The target is a cupin from Halorubrum distributum.

Target sequence: MDVIRIDEISEENRGEYSIKRLFTEQLEHDVENVGFYRTLIPEGNKVAKHHHENLDEVLYFLTDGIVETDEEIIEFNTGDSMVLKKGDNHEIRAENGEVRLIAVKLPNHKEDKTMASS

Starting minibinder sequence: QEEEELSEEDLEKLAIANFLLAIIPEQKGGGDEEEVEEALEELYKNGGSYSDLEEFAKEYGIEVTFDDDDDA

Here is the predicted structure of the unmutated complex.
Amino acid sequence: MDVIRIDEISEENRGEYSIKRLFTEQLEHDVENVGFYRTLIPEGNKVAKHHHENLDEVLYFLTDGIVETDEEIIEFNTGDSMVLKKGDNHEIRAENGEVRLIAVKLPNHKEDKTMASS
Amino acid sequence: QEEEELSEEDLEKLAIANFLLAIIPEQKGGGDEEEVEEALEELYKNGGSYSDLEEFAKEYGIEVTFDDDDDA
Repeated sequence: MDVIRIDEISEENRGEYSIKRLFTEQLEHDVENVGFYRTLIPEGNKVAKHHHENLDEVLYFLTDGIVETDEEIIEFNTGDSMVLKKGDNHEIRAENGEVRLIAVKLPNHKEDKTMASS
Repeated sequence: QEEEELSEEDLEKLAIANFLLAIIPEQKGGGDEEEVEEALEELYKNGGSYSDLEEFAKEYGIEVTFDDDDDA
């Protein structure tokens, strides 16, 4: 898994606009079908720790948020992203206000979710 | 000095555009990266809708689904 900090991404000036390249790593799955999901986590709630077996996922944070992995707890700010590959356990928490994010699923397997705890 | 904040919809569209820019040159083996960037910039400048983004991705063989599912 990879964490992408928006503040560390260089803007590439094209004259009339600027771009930020969020990530450059190759994904393992064929991207013929992509799902874009709006996720809202009310304050005090969480998406319990889980992973995906047959997709890669990108979380793009529209608010601040917290993700716990098997290894660490990671704080995110608006604009930050996280790349999750198959088997990467993650729990998303709304500890300091409502969390909103875009979940990008590659490919779009709507029911591919494997819980990490009980 | 005042800074202009992007709306949630603008942030969503930006995220989608940046994602497409990252995958099209790398995963599809097609297209001049600069050409893809110019097309996305033009789409963004013209107030590109989610439908416009869908049509853009389809040109590169990518079918995009938008949904309000809360499962990340």

Every structure and every verdict on binding here is a computational prediction rather than a measurement.

## Step 1: Positions 11 and 41

The binder substitutions p.Leu11Tyr/p.Glu41Tyr leave predicted binding about the same. Position 11, in the binder's first helix, only grazes target Leu62 as either leucine or tyrosine. Position 41, in the second helix, lies against target Tyr17 before and after. Binder Phe19 picks up a contact with target Leu27, but the new rings find no new partners themselves. The starting design remains the incumbent, the best design so far and the one on which the next step builds.

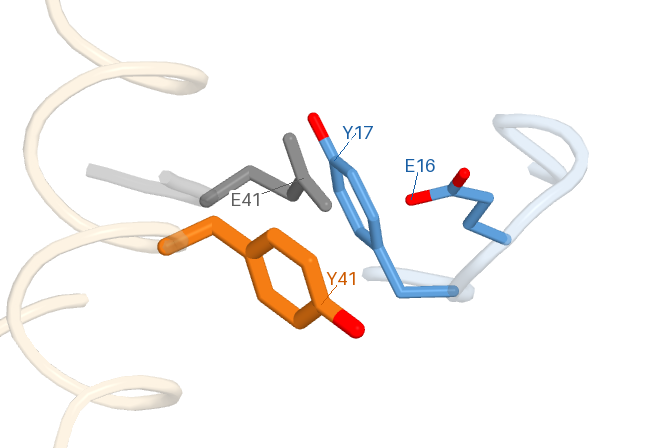
Binder substitution p.Glu41Tyr is shown with the old side chain in gray, the new one in orange, and target Glu16 and Tyr17 in blue. Only one of the repeated predictions is pictured each time, with dashes for its possible hydrogen bonds; some don't hold up in repeat predictions, and the text doesn't count them.

## Step 2: Position 71

With p.Asp71Met, the design ranks level with the incumbent, which stays. In the binder's terminal loop, Asp71 forms a salt bridge with target Lys113 and a backbone hydrogen bond to target Lys105. Methionine trades these for glancing contacts with target Thr39, Val47 and Lys113. Elsewhere, binder Ile23 meets target Leu27 and binder Tyr50 hydrogen-bonds to target Arg38, so gains and losses may cancel.

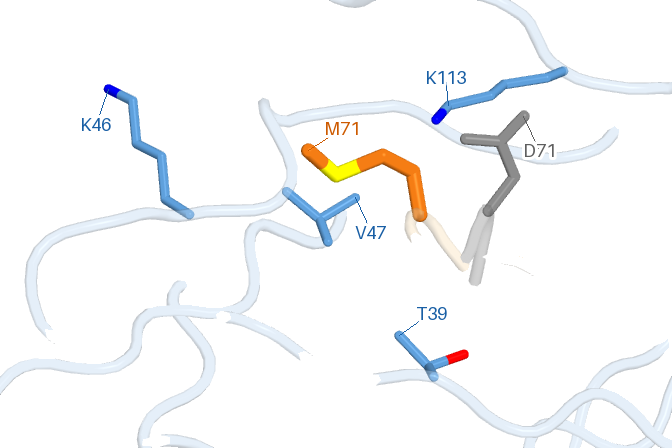
Binder substitution p.Asp71Met appears with target Thr39, Lys46, Val47 and Lys113.

## Step 3: Position 69

The substitution p.Asp69Ala makes no appreciable difference in silico and is not kept. Asp69, in the binder's strand, rests against target Tyr37, whereas alanine makes a backbone-to-backbone hydrogen bond with target Arg38. Such a bond needs no particular side chain, which may be why trimming this one is tolerated.

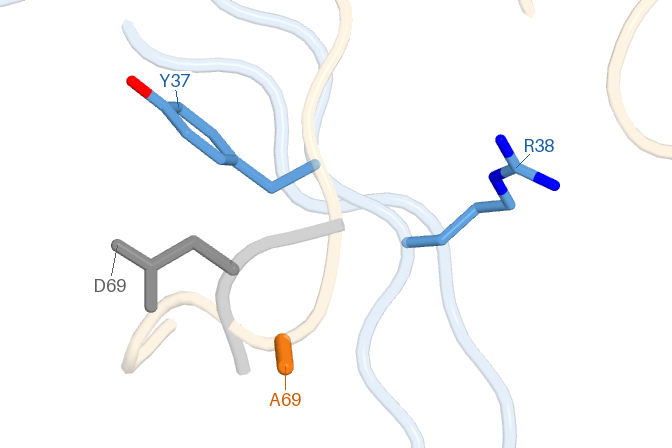
Target Tyr37 and Arg38 are drawn beside binder substitution p.Asp69Ala.

## Step 4: Positions 12 and 63

The p.Glu12Asp/p.Glu63Phe variant is a far poorer predicted binder and is dropped. In the incumbent, Glu12 on the first helix forms a salt bridge with target Arg38 and also contacts target Ile102. Binder Glu63, in the strand, pairs its backbone with target Glu32 and Val34. Aspartate shortens the reach of the first acid, while phenylalanine replaces the second with a bulky hydrophobic ring. The variant cannot be placed reliably on the target, so contacts cannot tell us which change does the damage.

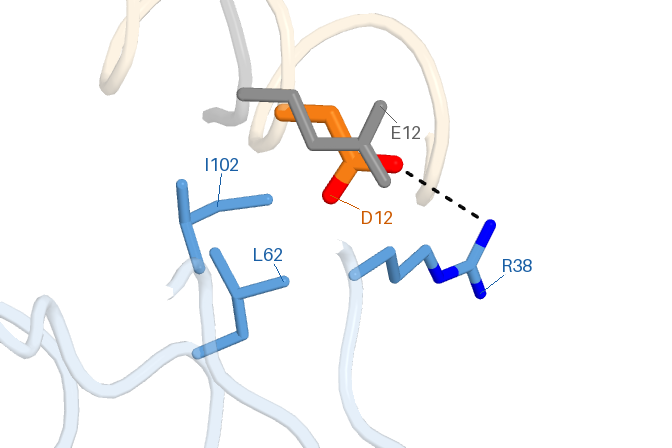
Binder substitution p.Glu12Asp is shown with target Arg38, Leu62 and Ile102.

## Step 5: Position 67

Predicted binding is essentially unchanged by p.Asp67Glu, and the incumbent stands. Either acid at this strand position pairs its backbone with target Phe36 and Arg38, leans on target Tyr37 and forms a salt bridge with target Lys110. The flexible lysine plausibly accommodates the extra methylene group.

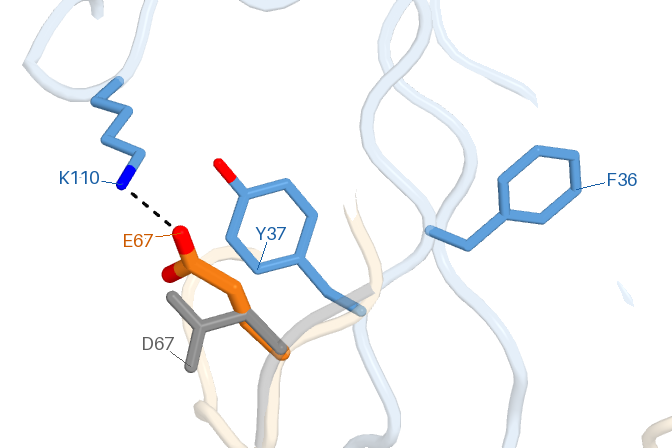
Binder substitution p.Asp67Glu appears with target Phe36, Tyr37 and Lys110.

## Step 6: Positions 11, 23 and 63

The combination p.Leu11Asn/p.Ile23Tyr/p.Glu63Ile comes out behind in the prediction and is discarded. No trustworthy bound arrangement emerges, leaving only the old contacts to reason from. Binder Leu11 hardly engages the target, but Ile23, on the same helix, sits against target Phe23 and Val31, where a larger, more polar tyrosine might fit badly. Strand position 63 again turns hydrophobic in a losing design, which is suggestive but isolates nothing.

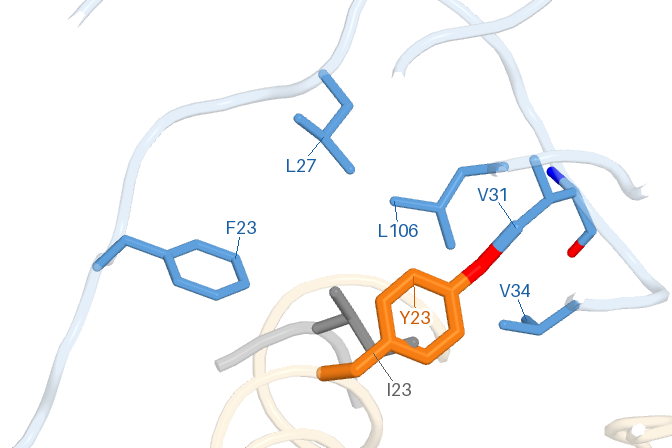
Binder substitution p.Ile23Tyr is drawn with target Phe23, Leu27, Val31, Val34 and Leu106.

## Step 7: Position 69

The p.Asp69Phe variant roughly ties with the incumbent in silico and does not replace it. The strand residue gives up target Tyr37 and only brushes target Arg38 and Leu40. Its binder neighbour Asp70 takes over the Tyr37 contact and makes backbone hydrogen bonds to target Arg38 and Thr39. With alanine and phenylalanine both tolerated, this end of the strand appears able to adjust around different side chains.

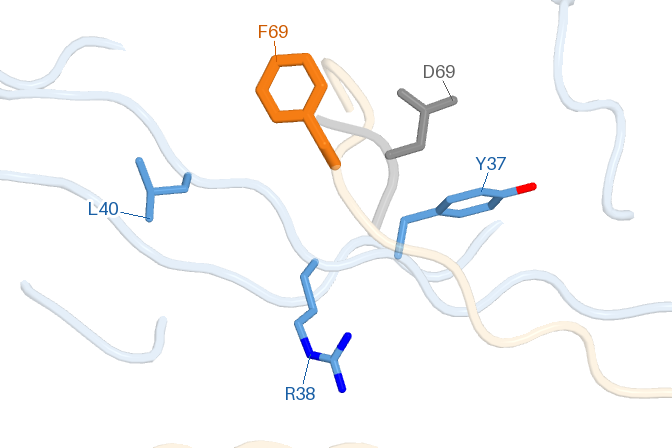
Target Tyr37, Arg38 and Leu40 accompany binder substitution p.Asp69Phe.

## Step 8: Positions 15, 21 and 67

Together, p.Ala15Ser/p.Leu21Val/p.Asp67Ser are predicted to impair binding, and none is kept. In the incumbent's first helix, Ala15 lies against target Tyr60 and Leu21 skims target Ile19 and Arg21. Serine and valine both favor helices less than the residues they replace. On the strand, Ser67 lacks the charge for a salt bridge with target Lys110. Any of these could matter, but the modelled complex is too uncertain to distinguish them.

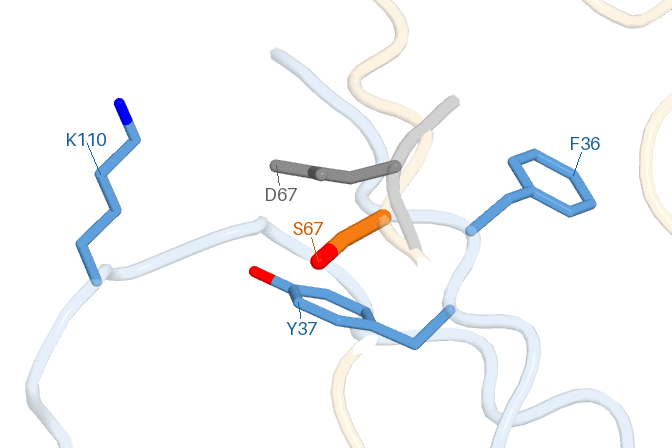
Binder substitution p.Asp67Ser is shown with target Phe36, Tyr37 and Lys110.

## Step 9: Positions 21 and 71

The p.Leu21Phe/p.Asp71Asn variant is a better predicted binder and becomes the incumbent. Where leucine on the first helix only skims the surface, Phe21 settles against target Ile19, Lys20 and Arg21. A broad ring suits both isoleucine and the hydrocarbon stems of lysine and arginine.

In the terminal loop, Asn71 keeps the backbone hydrogen bond to target Lys105 but loses the salt bridge with target Lys113, and the backbone of binder Ala72 gains a hydrogen bond to target His52. The new packing is an attractive explanation, although neither substitution is tested alone.

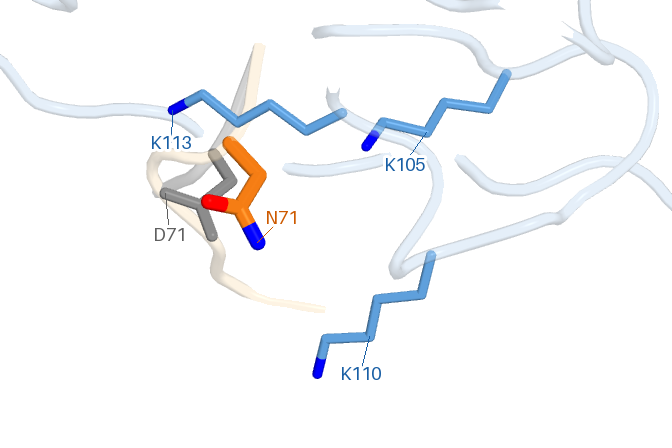
Binder substitution p.Asp71Asn appears with target Lys105, Lys110 and Lys113.

## Step 10: Position 23

On its own, p.Ile23Val ranks worse, so isoleucine stays. Ile23 reaches from the first helix to target Phe23 and Val31, while valine, one carbon smaller, holds no consistent contact. The hydrogen bond from binder Ala72 to target His52 also disappears. The likely lesson is that this hydrophobic patch needs a side chain long enough to reach it.

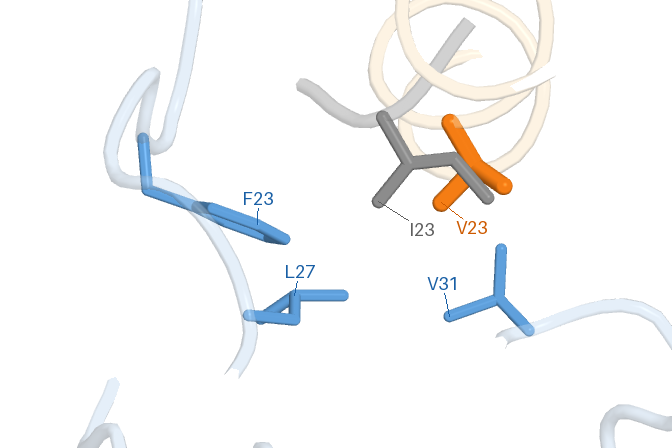
Target Phe23, Leu27 and Val31 are drawn with binder substitution p.Ile23Val.

## Step 11: Positions 18 and 21

The pair p.Asn18Lys/p.Phe21Pro underperforms in silico and is set aside. In the incumbent's first helix, Asn18 hydrogen-bonds to the backbone of target Lys20 and contacts target Leu22, while Phe21 covers target Ile19 through Arg21. Lysine brings positive charge toward an already basic stretch, and proline removes the ring and tends to break helices. Both explanations remain conjecture without a dependable model of the complex.

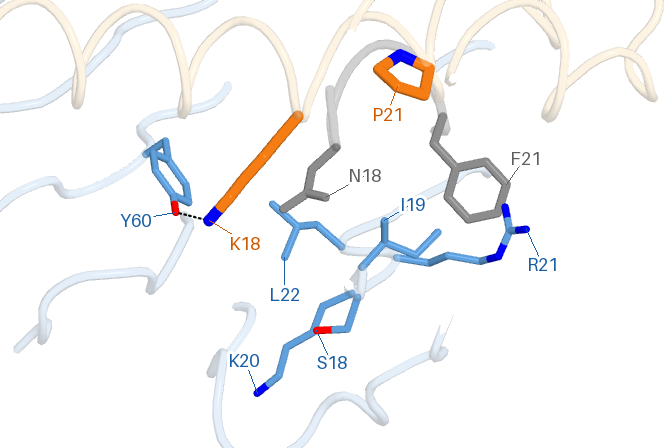
Binder substitutions p.Asn18Lys/p.Phe21Pro are shown with target Ser18 through Leu22 and Tyr60.

## Step 12: Positions 2, 23 and 67

With p.Glu2Pro/p.Ile23Val/p.Asp67Glu, the design falls behind in the prediction, and the incumbent holds. Position 2, in the binder's opening loop, has no lasting target contact in either form, and Glu67 reproduces the aspartate's strand contacts. Val23 loses the packing against target Phe23 and Val31 and merely grazes target Leu27. Valine is the likeliest cause, since it loses alone in step 10 whereas Glu67 is neutral in step 5.

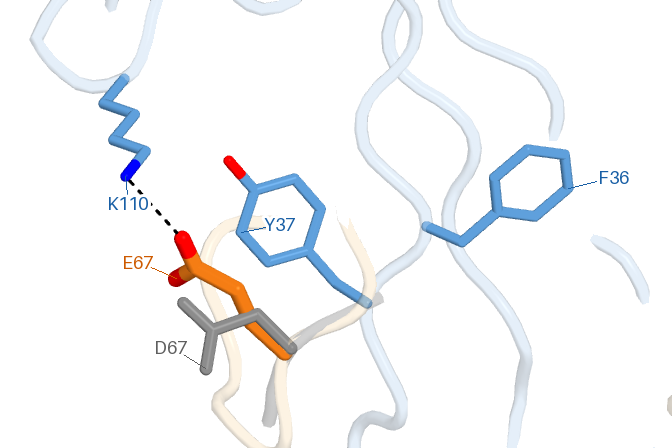
Binder substitution p.Asp67Glu is drawn beside target Phe36, Tyr37 and Lys110.

## Step 13: Positions 21 and 72

The p.Phe21Ile/p.Ala72Val variant is a poorer predicted binder and is not carried forward. At the binder's last residue, valine keeps the contact with target Thr39 and adds target Val47, Ile92 and Ala103. Its backbone still hydrogen-bonds to target His50 and His52, but no longer to His90. On the first helix, Ile21 lets go of target Ile19, Lys20 and Arg21, although binder Glu33 now rests against that arginine. Losing the ring may outweigh the extra packing at the tail.

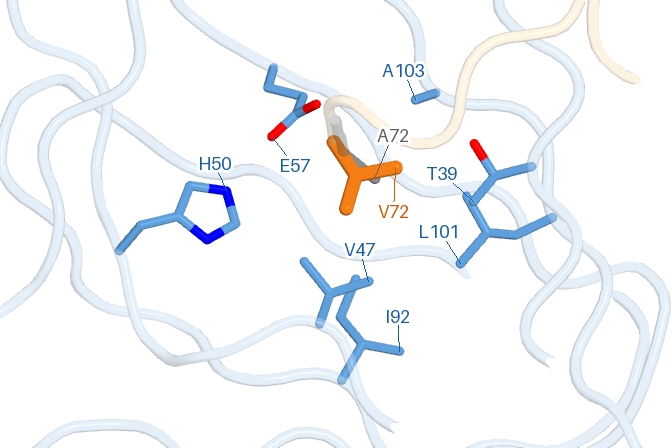
Binder substitution p.Ala72Val appears with target residues including Thr39, Val47, His50, Ile92 and Ala103.

## Step 14: Positions 12, 19 and 63

The combination p.Glu12Asp/p.Phe19Leu/p.Glu63Ser outperforms the incumbent in silico and takes its place. On the first helix, Phe19 contacts target Phe23, Val34, Phe36, Val104 and Leu106. Leucine keeps Phe36 and Val104 but exchanges the rest for target Leu22, Val58, Tyr60 and Ile102. Binder Leu20 now meets target Phe36, and binder Ile23 meets target Leu106, suggesting that the helix seats differently on this hydrophobic surface.

Binder Asp12 gives up the glutamate's contacts with target Arg38, Leu62 and Ile102 for a salt bridge with target Arg100. Ser63 preserves the strand's backbone pairing with target Glu32 and Val34. No single change can claim the gain, but Asp12 is evidently acceptable here, which shifts suspicion in step 4 toward Phe63 or that particular combination.

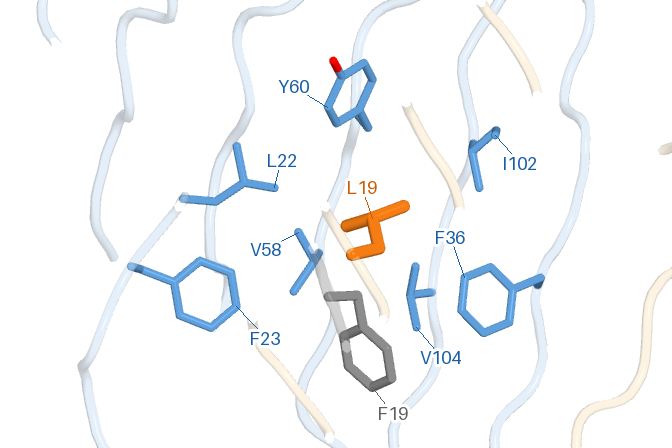
Binder substitution p.Phe19Leu is shown with target Leu22, Phe23, Phe36, Val58, Tyr60, Ile102 and Val104.

## Step 15: Positions 23, 33 and 70

The substitutions p.Ile23Leu/p.Glu33Lys/p.Asp70Ser are predicted to impair binding and are dropped. Leu23 retains the contact with target Leu106. On the second helix, however, Lys33 replaces a salt bridge to target Arg21 with a positive charge close to it. In the terminal loop, Ser70 escapes the nearby negative charge of target Glu57, but swaps packing on target Tyr37 and a salt bridge with target Lys105 for faint contacts. Binder Asn18 also loses its hydrogen bonds to target Lys20 and Tyr60, and binder Leu6 leaves target Tyr17. Repulsion at position 33 is a plausible, unproven cause.

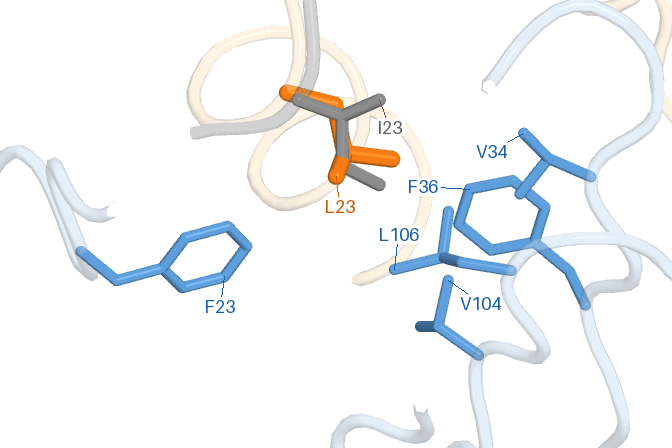
Target Phe23, Val34, Phe36, Val104 and Leu106 accompany binder substitution p.Ile23Leu.

## Step 16: Position 70

The p.Asp70Asn variant ranks about even with the incumbent, which is retained. The neutral loop residue hydrogen-bonds to the backbone of target Leu40 instead of engaging target Tyr37 and Lys105. Removing the charge ends both attraction to target Lys105 and repulsion from target Glu57, which may offset each other. Other contacts shift too: the backbone of binder Asn71, for example, switches from target His50 to Lys105.

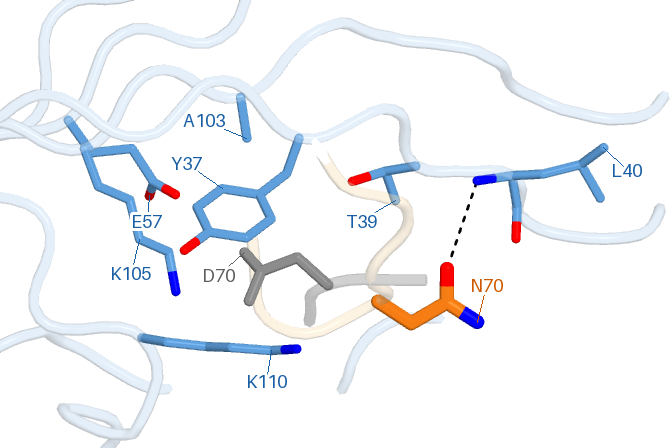
Binder substitution p.Asp70Asn appears with target residues including Tyr37, Leu40, Glu57 and Lys105.

## Step 17: Position 22

The substitution p.Ala22Gln comes out ahead in the prediction and is kept. Ala22, on the first helix, sits against target Phe23, whereas glutamine only brushes target Phe23 and Thr24, so its own contacts do not explain the gain. Elsewhere, binder Asp12 and Ile16 gain packing against target Arg38, and binder Leu19 reaches target Phe23. Binder Leu6 loses target Tyr17, and binder Asn18 loses its hydrogen bond to target Lys20 and its contact with target Leu22. The benefit may be indirect, through an adjustment of the helix.

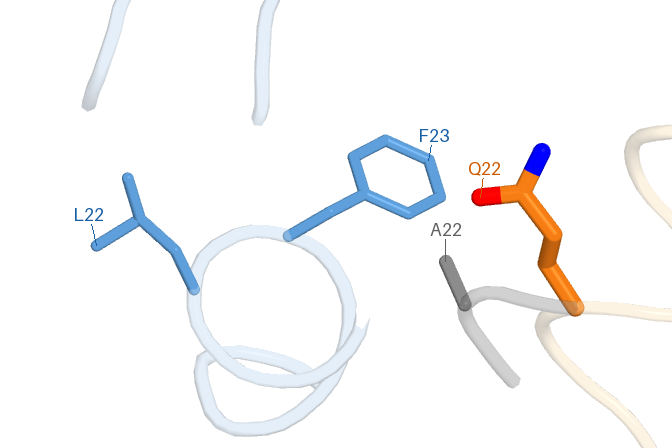
Binder substitution p.Ala22Gln is drawn with target Leu22 and Phe23.

## The resulting design

The best design overall is that of step 17, carrying p.Glu12Asp/p.Phe19Leu/p.Leu21Phe/p.Ala22Gln/p.Glu63Ser/p.Asp71Asn. It is a far better predicted binder than the start, and its interface is modelled with confidence.

Final sequence: QEEEELSEEDLDKLAIANLLFQIIPEQKGGGDEEEVEEALEELYKNGGSYSDLEEFAKEYGISVTFDDDDNA

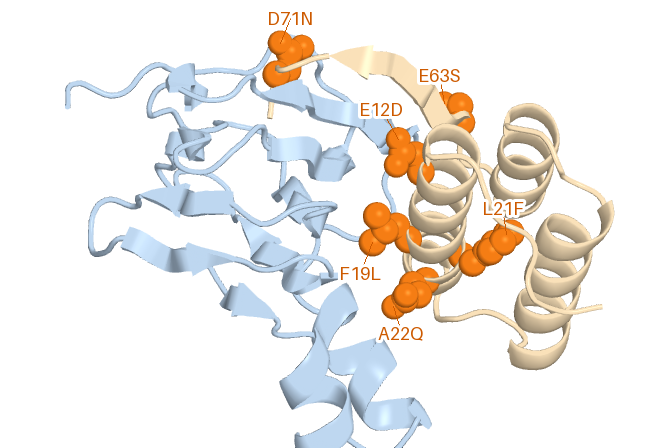
The whole final complex shows the target in pale blue, the binder in pale orange, and side chains that differ from the start as orange spheres.

## What this target wants

The predictions favor a binder strand, positions 63 to 69, whose backbone pairs with target Glu32, Val34, Phe36 and Arg38. Hydrophobic Val64 and Phe66 on the binder cover target Phe36, and either acid at 67 suits target Lys110. Position 69 is permissive. Position 63 accepts serine or glutamate, while phenylalanine and isoleucine there appear only in losing combinations.

They also favor a first helix with aliphatic side chains at 16, 19, 20, 23 and 24, facing the target's hydrophobic surface around Phe23, Val34, Phe36, Tyr60 and Ile102. Acids at binder positions 8, 9 and 12 complement target Arg38 and Arg100. The cleanest comparisons support isoleucine over valine at 23 and glutamine over alanine at 22. Phenylalanine at 21 is supported only in combinations and is not among the final design's main contacts.

The predictions argue against shortening position 23 and, less certainly, against proline or β-branched residues at 21, serine at 67, and lysines facing target Lys20 and Arg21. Single changes at positions 69 to 71 bring no predicted gain.